User: An aspartate sits among leucines on a helical face of my target, the chaperone modulatory protein CbpM from Burkholderiales. How does my nanobody meet that surface?

Target: MAFSNPPSSVRRHFTVEAELLDRDALDIESLAHTCSVSAEWVVERVESGLLGAESEGGGRAAWRFTSTQVVRARRIARLERDMDANPELAALVSDLVEEVQALRRQLHGS

Starting nanobody: DVQLVESGGGLVQPGGSLRLSCAASESISGIYALAWYRQGPGEQRELVAVIRLLGPTRYADSVKGRFTISRDNAKNMVYLLMSNLRPEDTAVYYCNRGRKAPWGQGTQVTVSS

Predicted complex (target, then binder):
């Protein structure tokens, strides 16, 4: 079944995502706000390896979070809050979600 | 709690390679994430590389393409293969789970000409 291109909102969404990948990502404070968590929550998960950050070697102040990392952080925060998951379990579930999404894309692309 | 003991550090010239080892006192097969950290003189301890049960390994930007973390669950070992070493890689390297005390003694890596 052939579907026409999505409406202009999808093209705007794609353009915004491309601009976010080309621009500065969120800093720690902006990510914490987006996830309704403290800045300390973010630091702890980055430093324990549960959440990734982009950095040019300037320490915590230089950490930036891409849209993919923001989505993951929001999922971890929600799992901890809504399901009382410990941080490692929330991270593992997030890994599984990301893997399933990647596999589904492969199946549609092949 | 699992005890982690680092080894394999030493003096190496710039551009050289070194493999660090981390021996665990218990099975690591169920541990979600294990990581290498390092602390240079007068600096805070920083995350270098992470290996998880599932998903890609992650690296600090300063070491991407040069360092490789791996794990051998059968031997209860974690490794950090360091290539193309630079003087700024000089630090005490630590292996740890989730950035939790207690930390091991670490292993000193010194990169100098």
């Amino acid at each position: 079944m052939a579907f026409s291109n999505p409406p202009s909102s999808v093209r705007r969404h794609f353009t915004v995502e491309a601009e976010l990948l080309d621009r500065d990502a969120l800093d720690i404070e902006s990510l914490a706000h987006t996830c309704s968590v403290s800045a300390e929550w973010v630091v702890e998960r980055v430093e324990s390896g549960l959440l990734g950050a982009e950095s040019e070697g300037g320490g915590r102040a230089a950490w930036r979070f891409t849209s993919t990392q923001v989505v993951r952080a929001r999922r971890i925060a929600r799992l901890e809050r809504d399901m009382d998951a410990n941080p490692e379990l929330a991270a593992l579930v997030s890994d599984l979600v990301e893997e399933v999404q990647a596999l589904r894309r492969q199946l549609h692309g092949s | 709690d699992v005890q982690l003991v680092e080894s394999g550090g030493g003096l190496v010239q710039p551009g050289g390679s070194l493999r660090l080892s981390c021996a665990a006192s218990e099975s690591i097969s169920g541990i979600y994430a294990l990581a290498w950290y390092r602390q240079g003189p007068g600096e805070q301890r920083e995350l270098v590389a992470v290996i998880r049960l599932l998903g890609p390994t992650r690296y600090a930007d300063s070491v991407k393409g040069r360092f490789t973390i791996s794990r051998d669950n059968a031997k209860n070992m974690v490794y950090l293969l360091m290539s193309n070493l630079r003087p700024e890689d000089t630090a005490v390297y630590y292996c740890n789970r989730g950035r939790k005390a207690p930390w091991g003694q670490g292993t000193q890596v010194t990169v100098s000409s």

Model: All structures and binding outcomes here are predictions, untested by experiment. Residues are numbered sequentially along each chain, without an antibody scheme.

That aspartate is target Asp95. It forms a salt bridge with binder Arg52 in CDR2 and a hydrogen bond with binder Tyr32 in CDR1. From the binder's CDR3, Arg97 pairs with target Glu88 and Arg99 with target Glu47. Binder Tyr37, in the framework, hydrogen-bonds to the backbone of that same Glu47.

User: Is the candidate with binder Arg52 to Pro an improvement over this starting baseline?

Model: No, it's a predicted step backward. Proline gives up the salt bridge and only grazes target Asp95, and binder Leu54 loses its packing against that aspartate too. Removing a positive charge from beside target Arg72 apparently doesn't compensate.

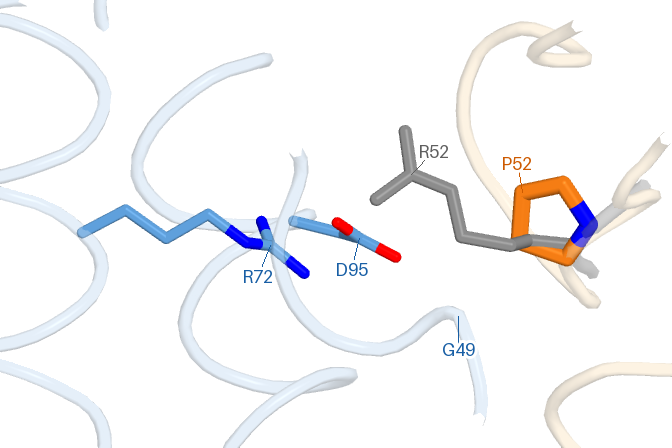
Binder Arg52 to Pro, with the old side chain in gray, the new one in orange, and target Gly49, Arg72 and Asp95 in blue. Only one of the repeated predictions is pictured each time, with dashes for its possible hydrogen bonds; the description keeps to bonds found in a majority of the models.

User: Could Gly98 to Lys, in CDR3, give the binder a tighter hold?

Model: No, the modelled hold is looser. Glycine brushes target Ser48, whereas lysine makes only glancing contact with target Glu88, and binder Arg97 loses its salt bridge there. The loop may depend on glycine's small size or backbone freedom.

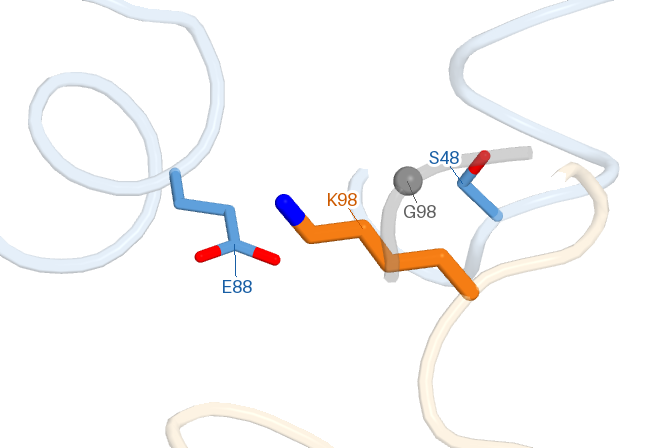
Binder Gly98 to Lys, with target Ser48 and Glu88.

User: Categorise Leu54 to Tyr, in the binder's CDR2: affinity-enhancing, affinity-reducing or affinity-neutral.

Model: Affinity-neutral, as predicted. Leucine rests against target Asp95 and Leu96. Tyrosine keeps both contacts and extends to target Glu99, but the extra reach brings no evident benefit, so leucine stays.

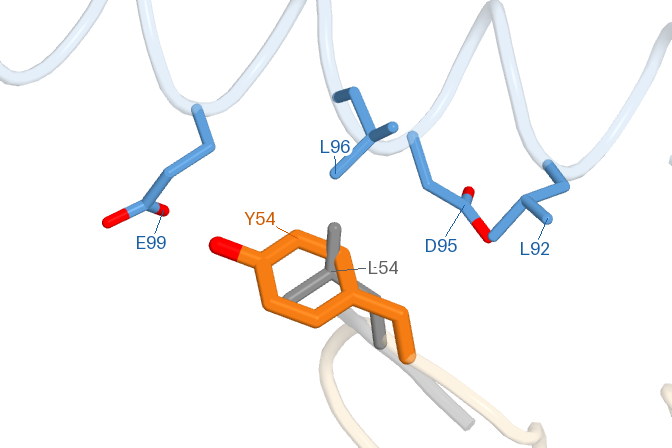
Binder Leu54 to Tyr, with target Leu92, Asp95, Leu96 and Glu99.

User: Is binder Leu54 to Phe better, worse or the same as the baseline?

Model: About the same in predicted binding. Phenylalanine also adds target Glu99 to leucine's contacts with Asp95 and Leu96. With or without a hydroxyl, a ring gains nothing, which suggests that leucine already covers the useful surface.

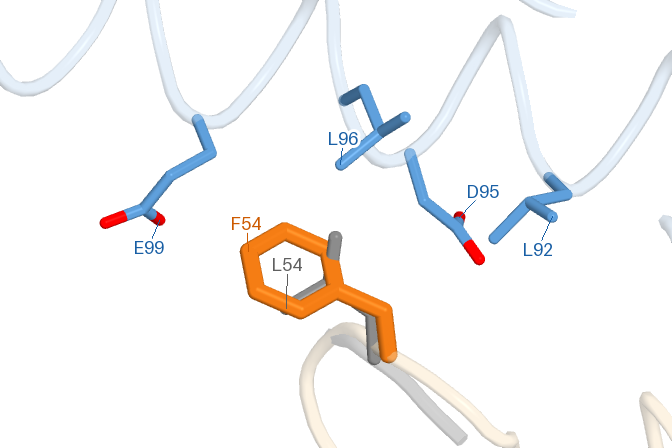
Binder Leu54 to Phe, beside target Leu92, Asp95, Leu96 and Glu99.

User: Does binder Arg52 to Asp improve on the baseline?

Model: No, it's a large step backward in the prediction. The candidate has no reliable placement on the target, so its contacts can't be read. A likely cause is that the positive partner of target Asp95 becomes a negative charge, which would repel it.

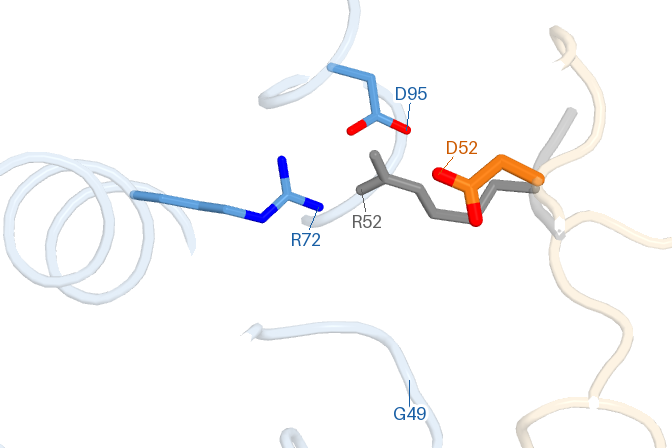
Binder Arg52 to Asp, laid onto the baseline pose, with target Gly49, Arg72 and Asp95.

User: Could Tyr32 to Arg tighten the binder's hold?

Model: No, a looser hold is expected. Tyrosine lies across target Leu50, Glu88, Ala91, Leu92 and Asp95. Arginine keeps Ala91 and Leu92 and forms salt bridges with both acids, but it leaves Leu50 and brings its charge near target Arg72. Binder Val50 also loses its packing against target Gly49, and binder Arg97 its salt bridge. This partly hydrophobic patch seems to suit an uncharged side chain better.

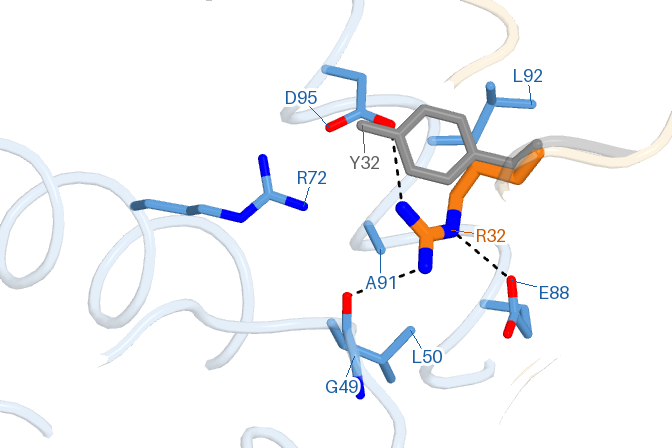
Binder Tyr32 to Arg, with the old binder laid onto the new pose, near target Leu50, Arg72, Glu88, Leu92 and Asp95.

User: Does binder Arg97 to Lys enhance affinity, reduce it or leave it unchanged?

Model: Computed affinity is about unchanged. Lysine loses arginine's salt bridge to target Glu88 and finds no lasting partner, while binder Gly98 gains a backbone hydrogen bond to target Ser48. Either that bond compensates or the bridge contributes little.

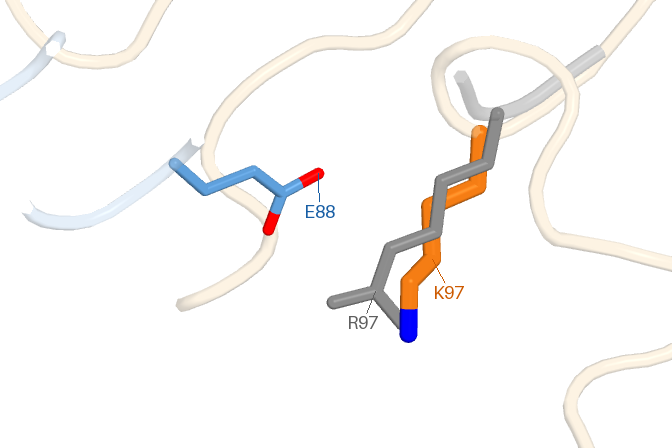
Binder Arg97 to Lys, with target Glu88.

User: Is a candidate combining binder Leu54 to Tyr and Gly98 to Pro better, worse or the same?

Model: Worse, by prediction. Tyrosine again adds target Glu99, proline presses against target Ser48 where glycine only brushed it, and binder Arg99 gains contact with target Pro87. The bridge from binder Arg97 to target Glu88 disappears. Since the tyrosine is neutral alone, proline is the likelier cause, perhaps because it stiffens CDR3.

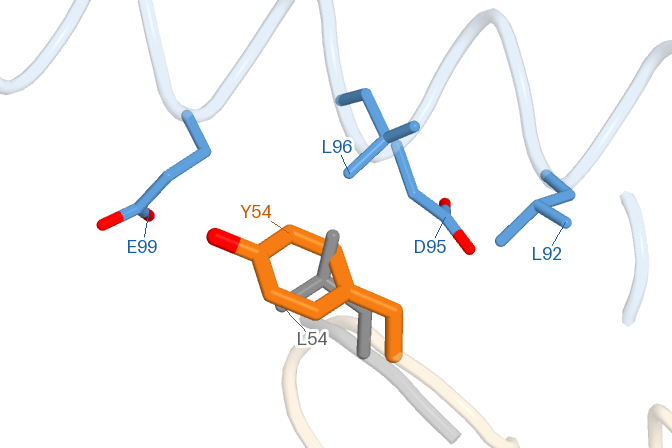
The binder's Leu54 to Tyr substitution, with target Leu92, Asp95, Leu96 and Glu99.

User: Are binder Tyr32 to Leu and Arg99 to Asp together an improvement?

Model: No, they're modelled as a step backward. Leucine keeps target Glu88 and Leu92 but gives up Leu50, Ala91 and Asp95, including the hydrogen bond. The new aspartate still touches target Glu47, but like charges now face each other where arginine made a salt bridge. That repulsion is a plausible cost, though neither substitution is isolated.

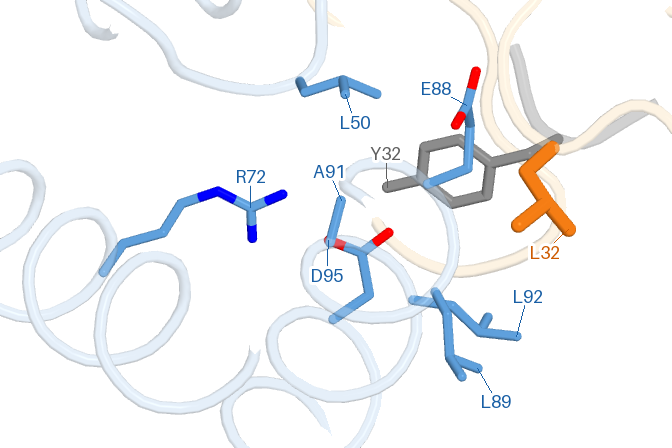
Binder Tyr32 to Leu, with target Leu50, Glu88, Ala91, Leu92 and Asp95.

User: Could Arg97 to Asn give the binder a firmer grip?

Model: No, the predicted grip stays similar. Asparagine scarcely reaches target Glu88, and no new contact replaces arginine's salt bridge. That bridge therefore looks dispensable, and its loss is probably not what hurts the candidates altered at binder Gly98.

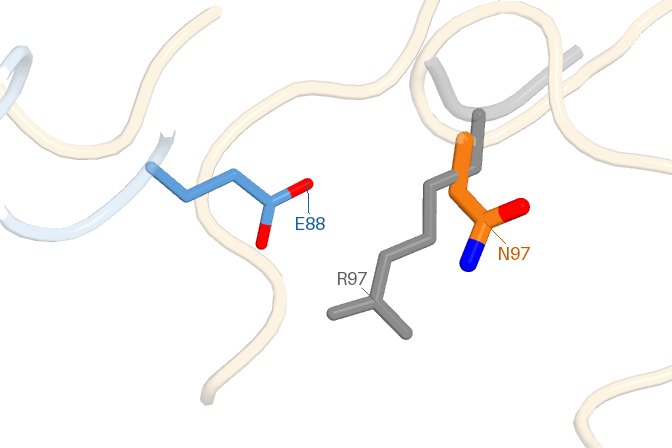
Binder Arg97 to Asn, with target Glu88.

User: How would you categorise the effect of binder Arg97 to Gly on affinity?

Model: It's predicted to be affinity-reducing. Glycine has no stable target contact in place of the bridge to Glu88, the nanobody shifts, and binder Arg99 picks up target Pro87. Since lysine and asparagine are tolerated without the bridge, the problem may be a CDR3 made too flexible by consecutive glycines.

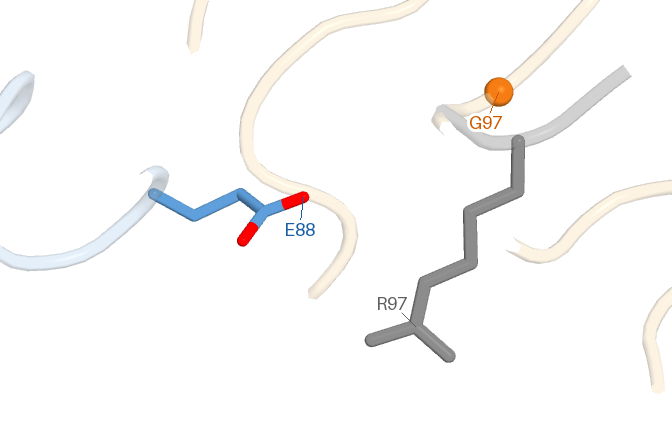
Binder Arg97 to Gly, with target Glu88.

User: With Val50 to Ala and Leu54 to His, both in CDR2, is the binder better, worse or the same?

Model: Computed binding is worse. Histidine keeps leucine's packing against target Asp95 and Leu96 and adds a hydrogen bond to Glu99. Alanine hardly reaches target Gly49, against which valine fits. Glycine offers no side chain, so the binder may need to supply the bulk there, but the histidine could also share the blame.

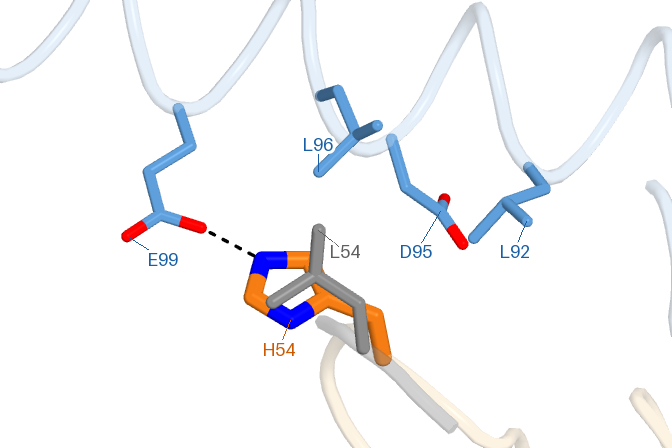
Binder Leu54 to His, with target Leu92, Asp95, Leu96 and Glu99.

User: Is binder Gly98 to Arg an improvement over the baseline?

Model: No, it's an expected step backward. Glycine's light touch on target Ser48 goes, and arginine finds no consistent partner. So small a change in contacts explains little, but the lysine, proline and arginine candidates all fit a loop that prefers glycine here.

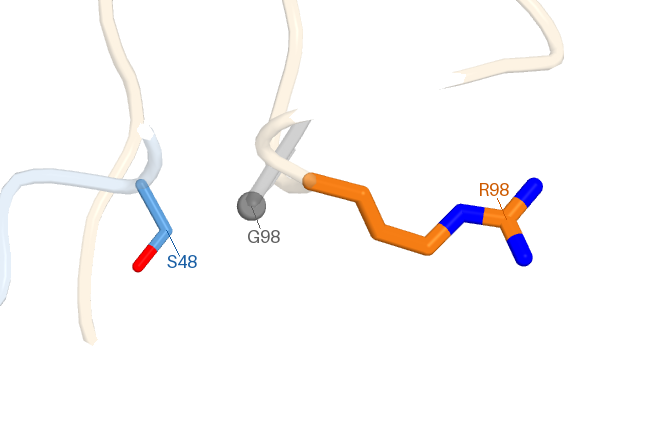
Binder Gly98 to Arg, with target Ser48.

User: Could Tyr32 to Leu with Ala33 to Val, both in CDR1, give the binder a tighter hold?

Model: Yes, the predicted hold is tighter, and both substitutions enter the baseline. Leucine sits against target Glu88 and Leu92, without tyrosine's wider footprint or its hydrogen bond to Asp95. Valine lightly touches target Ser48 and Leu50, where alanine had no steady contact. Binder Gly98 gains a backbone hydrogen bond to target Ser48, while binder Arg97 loses its bridge.

Redistributing hydrophobic bulk may seat CDR1 better. Neither substitution appears alone, so the credit belongs to the pair.

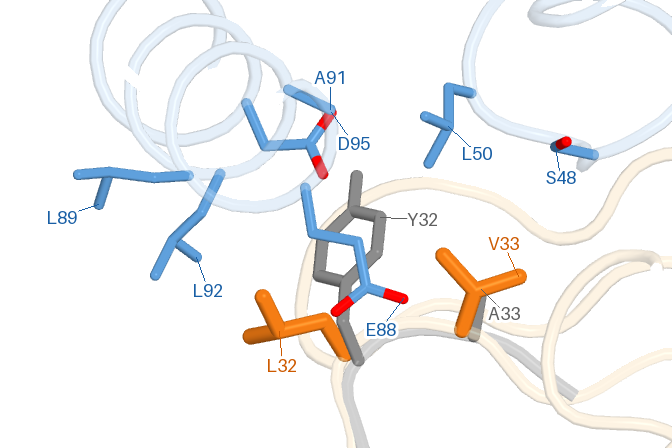
Binder Tyr32 to Leu and Ala33 to Val, with target Ser48, Leu50, Glu88, Leu92 and Asp95.

User: Categorise binder Arg52 to Tyr plus Arg99 to Val against this new baseline.

Model: Strongly affinity-reducing, by prediction. The arginines form salt bridges with target Asp95 and Glu47 respectively, and with both replaced, no dependable pose emerges. Losing charge pairing at separate parts of the site could explain this, but each substitution's share is unknown.

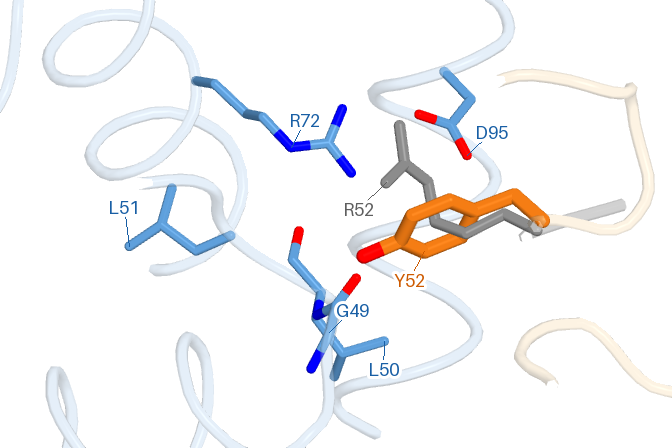
Binder Arg52 to Tyr, laid onto the baseline pose, with target Gly49, Leu50, Leu51, Arg72 and Asp95.

User: Is Pro56 to Thr, in the binder's CDR2, better, worse or the same?

Model: Better in modelled binding, so it joins the baseline. Neither proline nor threonine keeps a steady contact with the target, so direct contacts don't explain the gain. The pose does shift, and releasing proline's backbone constraint may let neighbouring residues settle more favorably.

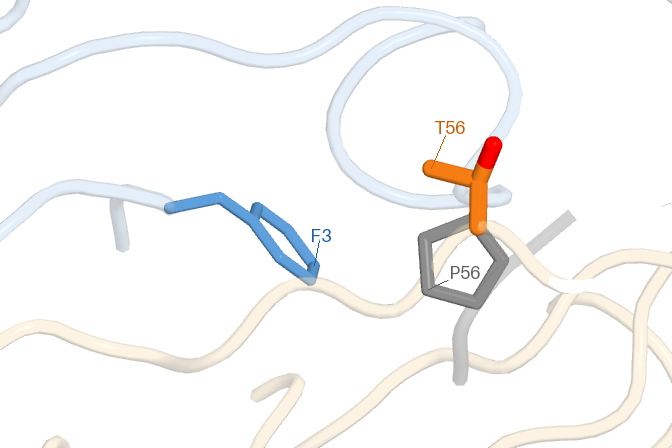
Binder Pro56 to Thr, with target Phe3.

User: Does binder Arg52 to Gln improve on that baseline?

Model: No, it's a large predicted step backward. Here arginine packs against target Asp95, forms the salt bridge and hydrogen-bonds to the backbone of target Gly49. Glutamine only skims target Gly49, Leu50, Arg72 and Asp95. Binder Arg58 takes up a bond to the Gly49 backbone, but it comes near the like charge of target Arg72 and loses its bridge to target Glu54. Polarity alone seems unable to replace arginine's reach and charge.

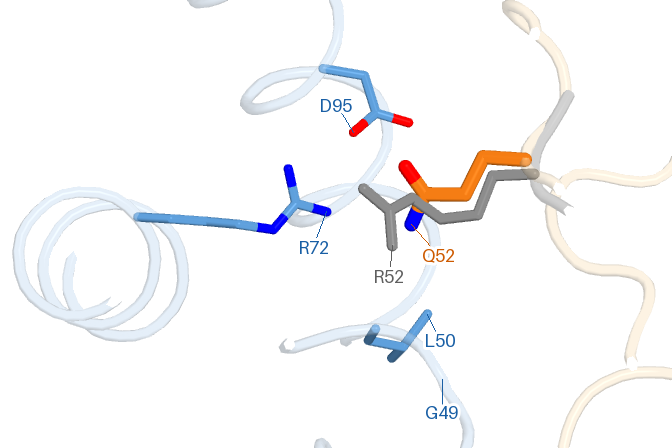
Binder Arg52 to Gln, with target Gly49, Leu50, Arg72 and Asp95.

User: Could Val50 to Asp strengthen the binder's hold?

Model: No, the computed hold is far looser. Valine's packing against target Gly49 dwindles to a graze, and the pose moves. Binder Tyr37 loses its hydrogen bond to the backbone of target Glu47, and binder Arg58 loses target Gly52 and Glu54. Burying a carboxylate against this loop is probably costly. Together with the alanine candidate, this suggests a need for nonpolar bulk here.

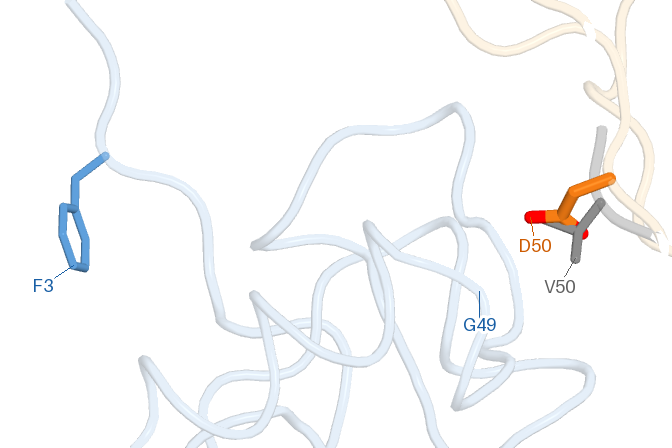
Binder Val50 to Asp, with target Phe3 and Gly49.

User: Which design is best overall?

Model: The one carrying Tyr32 to Leu, Ala33 to Val and Pro56 to Thr. It is predicted to bind far better than the starting nanobody, with a confidently modelled interface.

Final nanobody: DVQLVESGGGLVQPGGSLRLSCAASESISGILVLAWYRQGPGEQRELVAVIRLLGTTRYADSVKGRFTISRDNAKNMVYLLMSNLRPEDTAVYYCNRGRKAPWGQGTQVTVSS

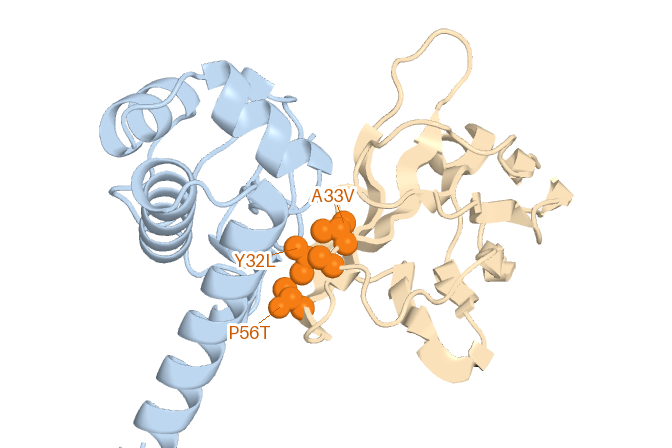
The whole final complex, with the target in pale blue, the binder in pale orange, and the substituted Leu32, Val33 and Thr56 side chains as orange spheres.

User: What does this target want from a binder?

Model: The predictions favor positive side chains facing the target's acids, with hydrophobic packing between them. The clearest case is binder Arg52, which pairs with target Asp95 and bonds to the Gly49 backbone. In the final design, binder Arg58, Arg99 and Lys100 also pair with target Glu54, Glu47 and Glu88 respectively, though no candidate isolates their value.

For packing, the predictions favor binder Val50 against target Gly49, and binder Leu32, accompanied by Val33, against target Glu88, Ala91 and Leu92. At binder position 54, leucine, phenylalanine and tyrosine serve about equally over target Asp95 and Leu96. The framework takes part too: binder Tyr37 and Leu47 meet target Glu47, binder Asp61 hydrogen-bonds to target Ser4 and Ser55, and binder Lys64 lies against target Ser4 and Asn5.

Loop shape also appears to count, since the predictions favor threonine over proline at binder position 56 and glycine at 98 despite little direct contact. They argue against replacing binder Arg52 and against putting aspartate at 50, arginine at 32 or glycine at 97. Extra contacts, even salt bridges, don't by themselves improve predicted binding.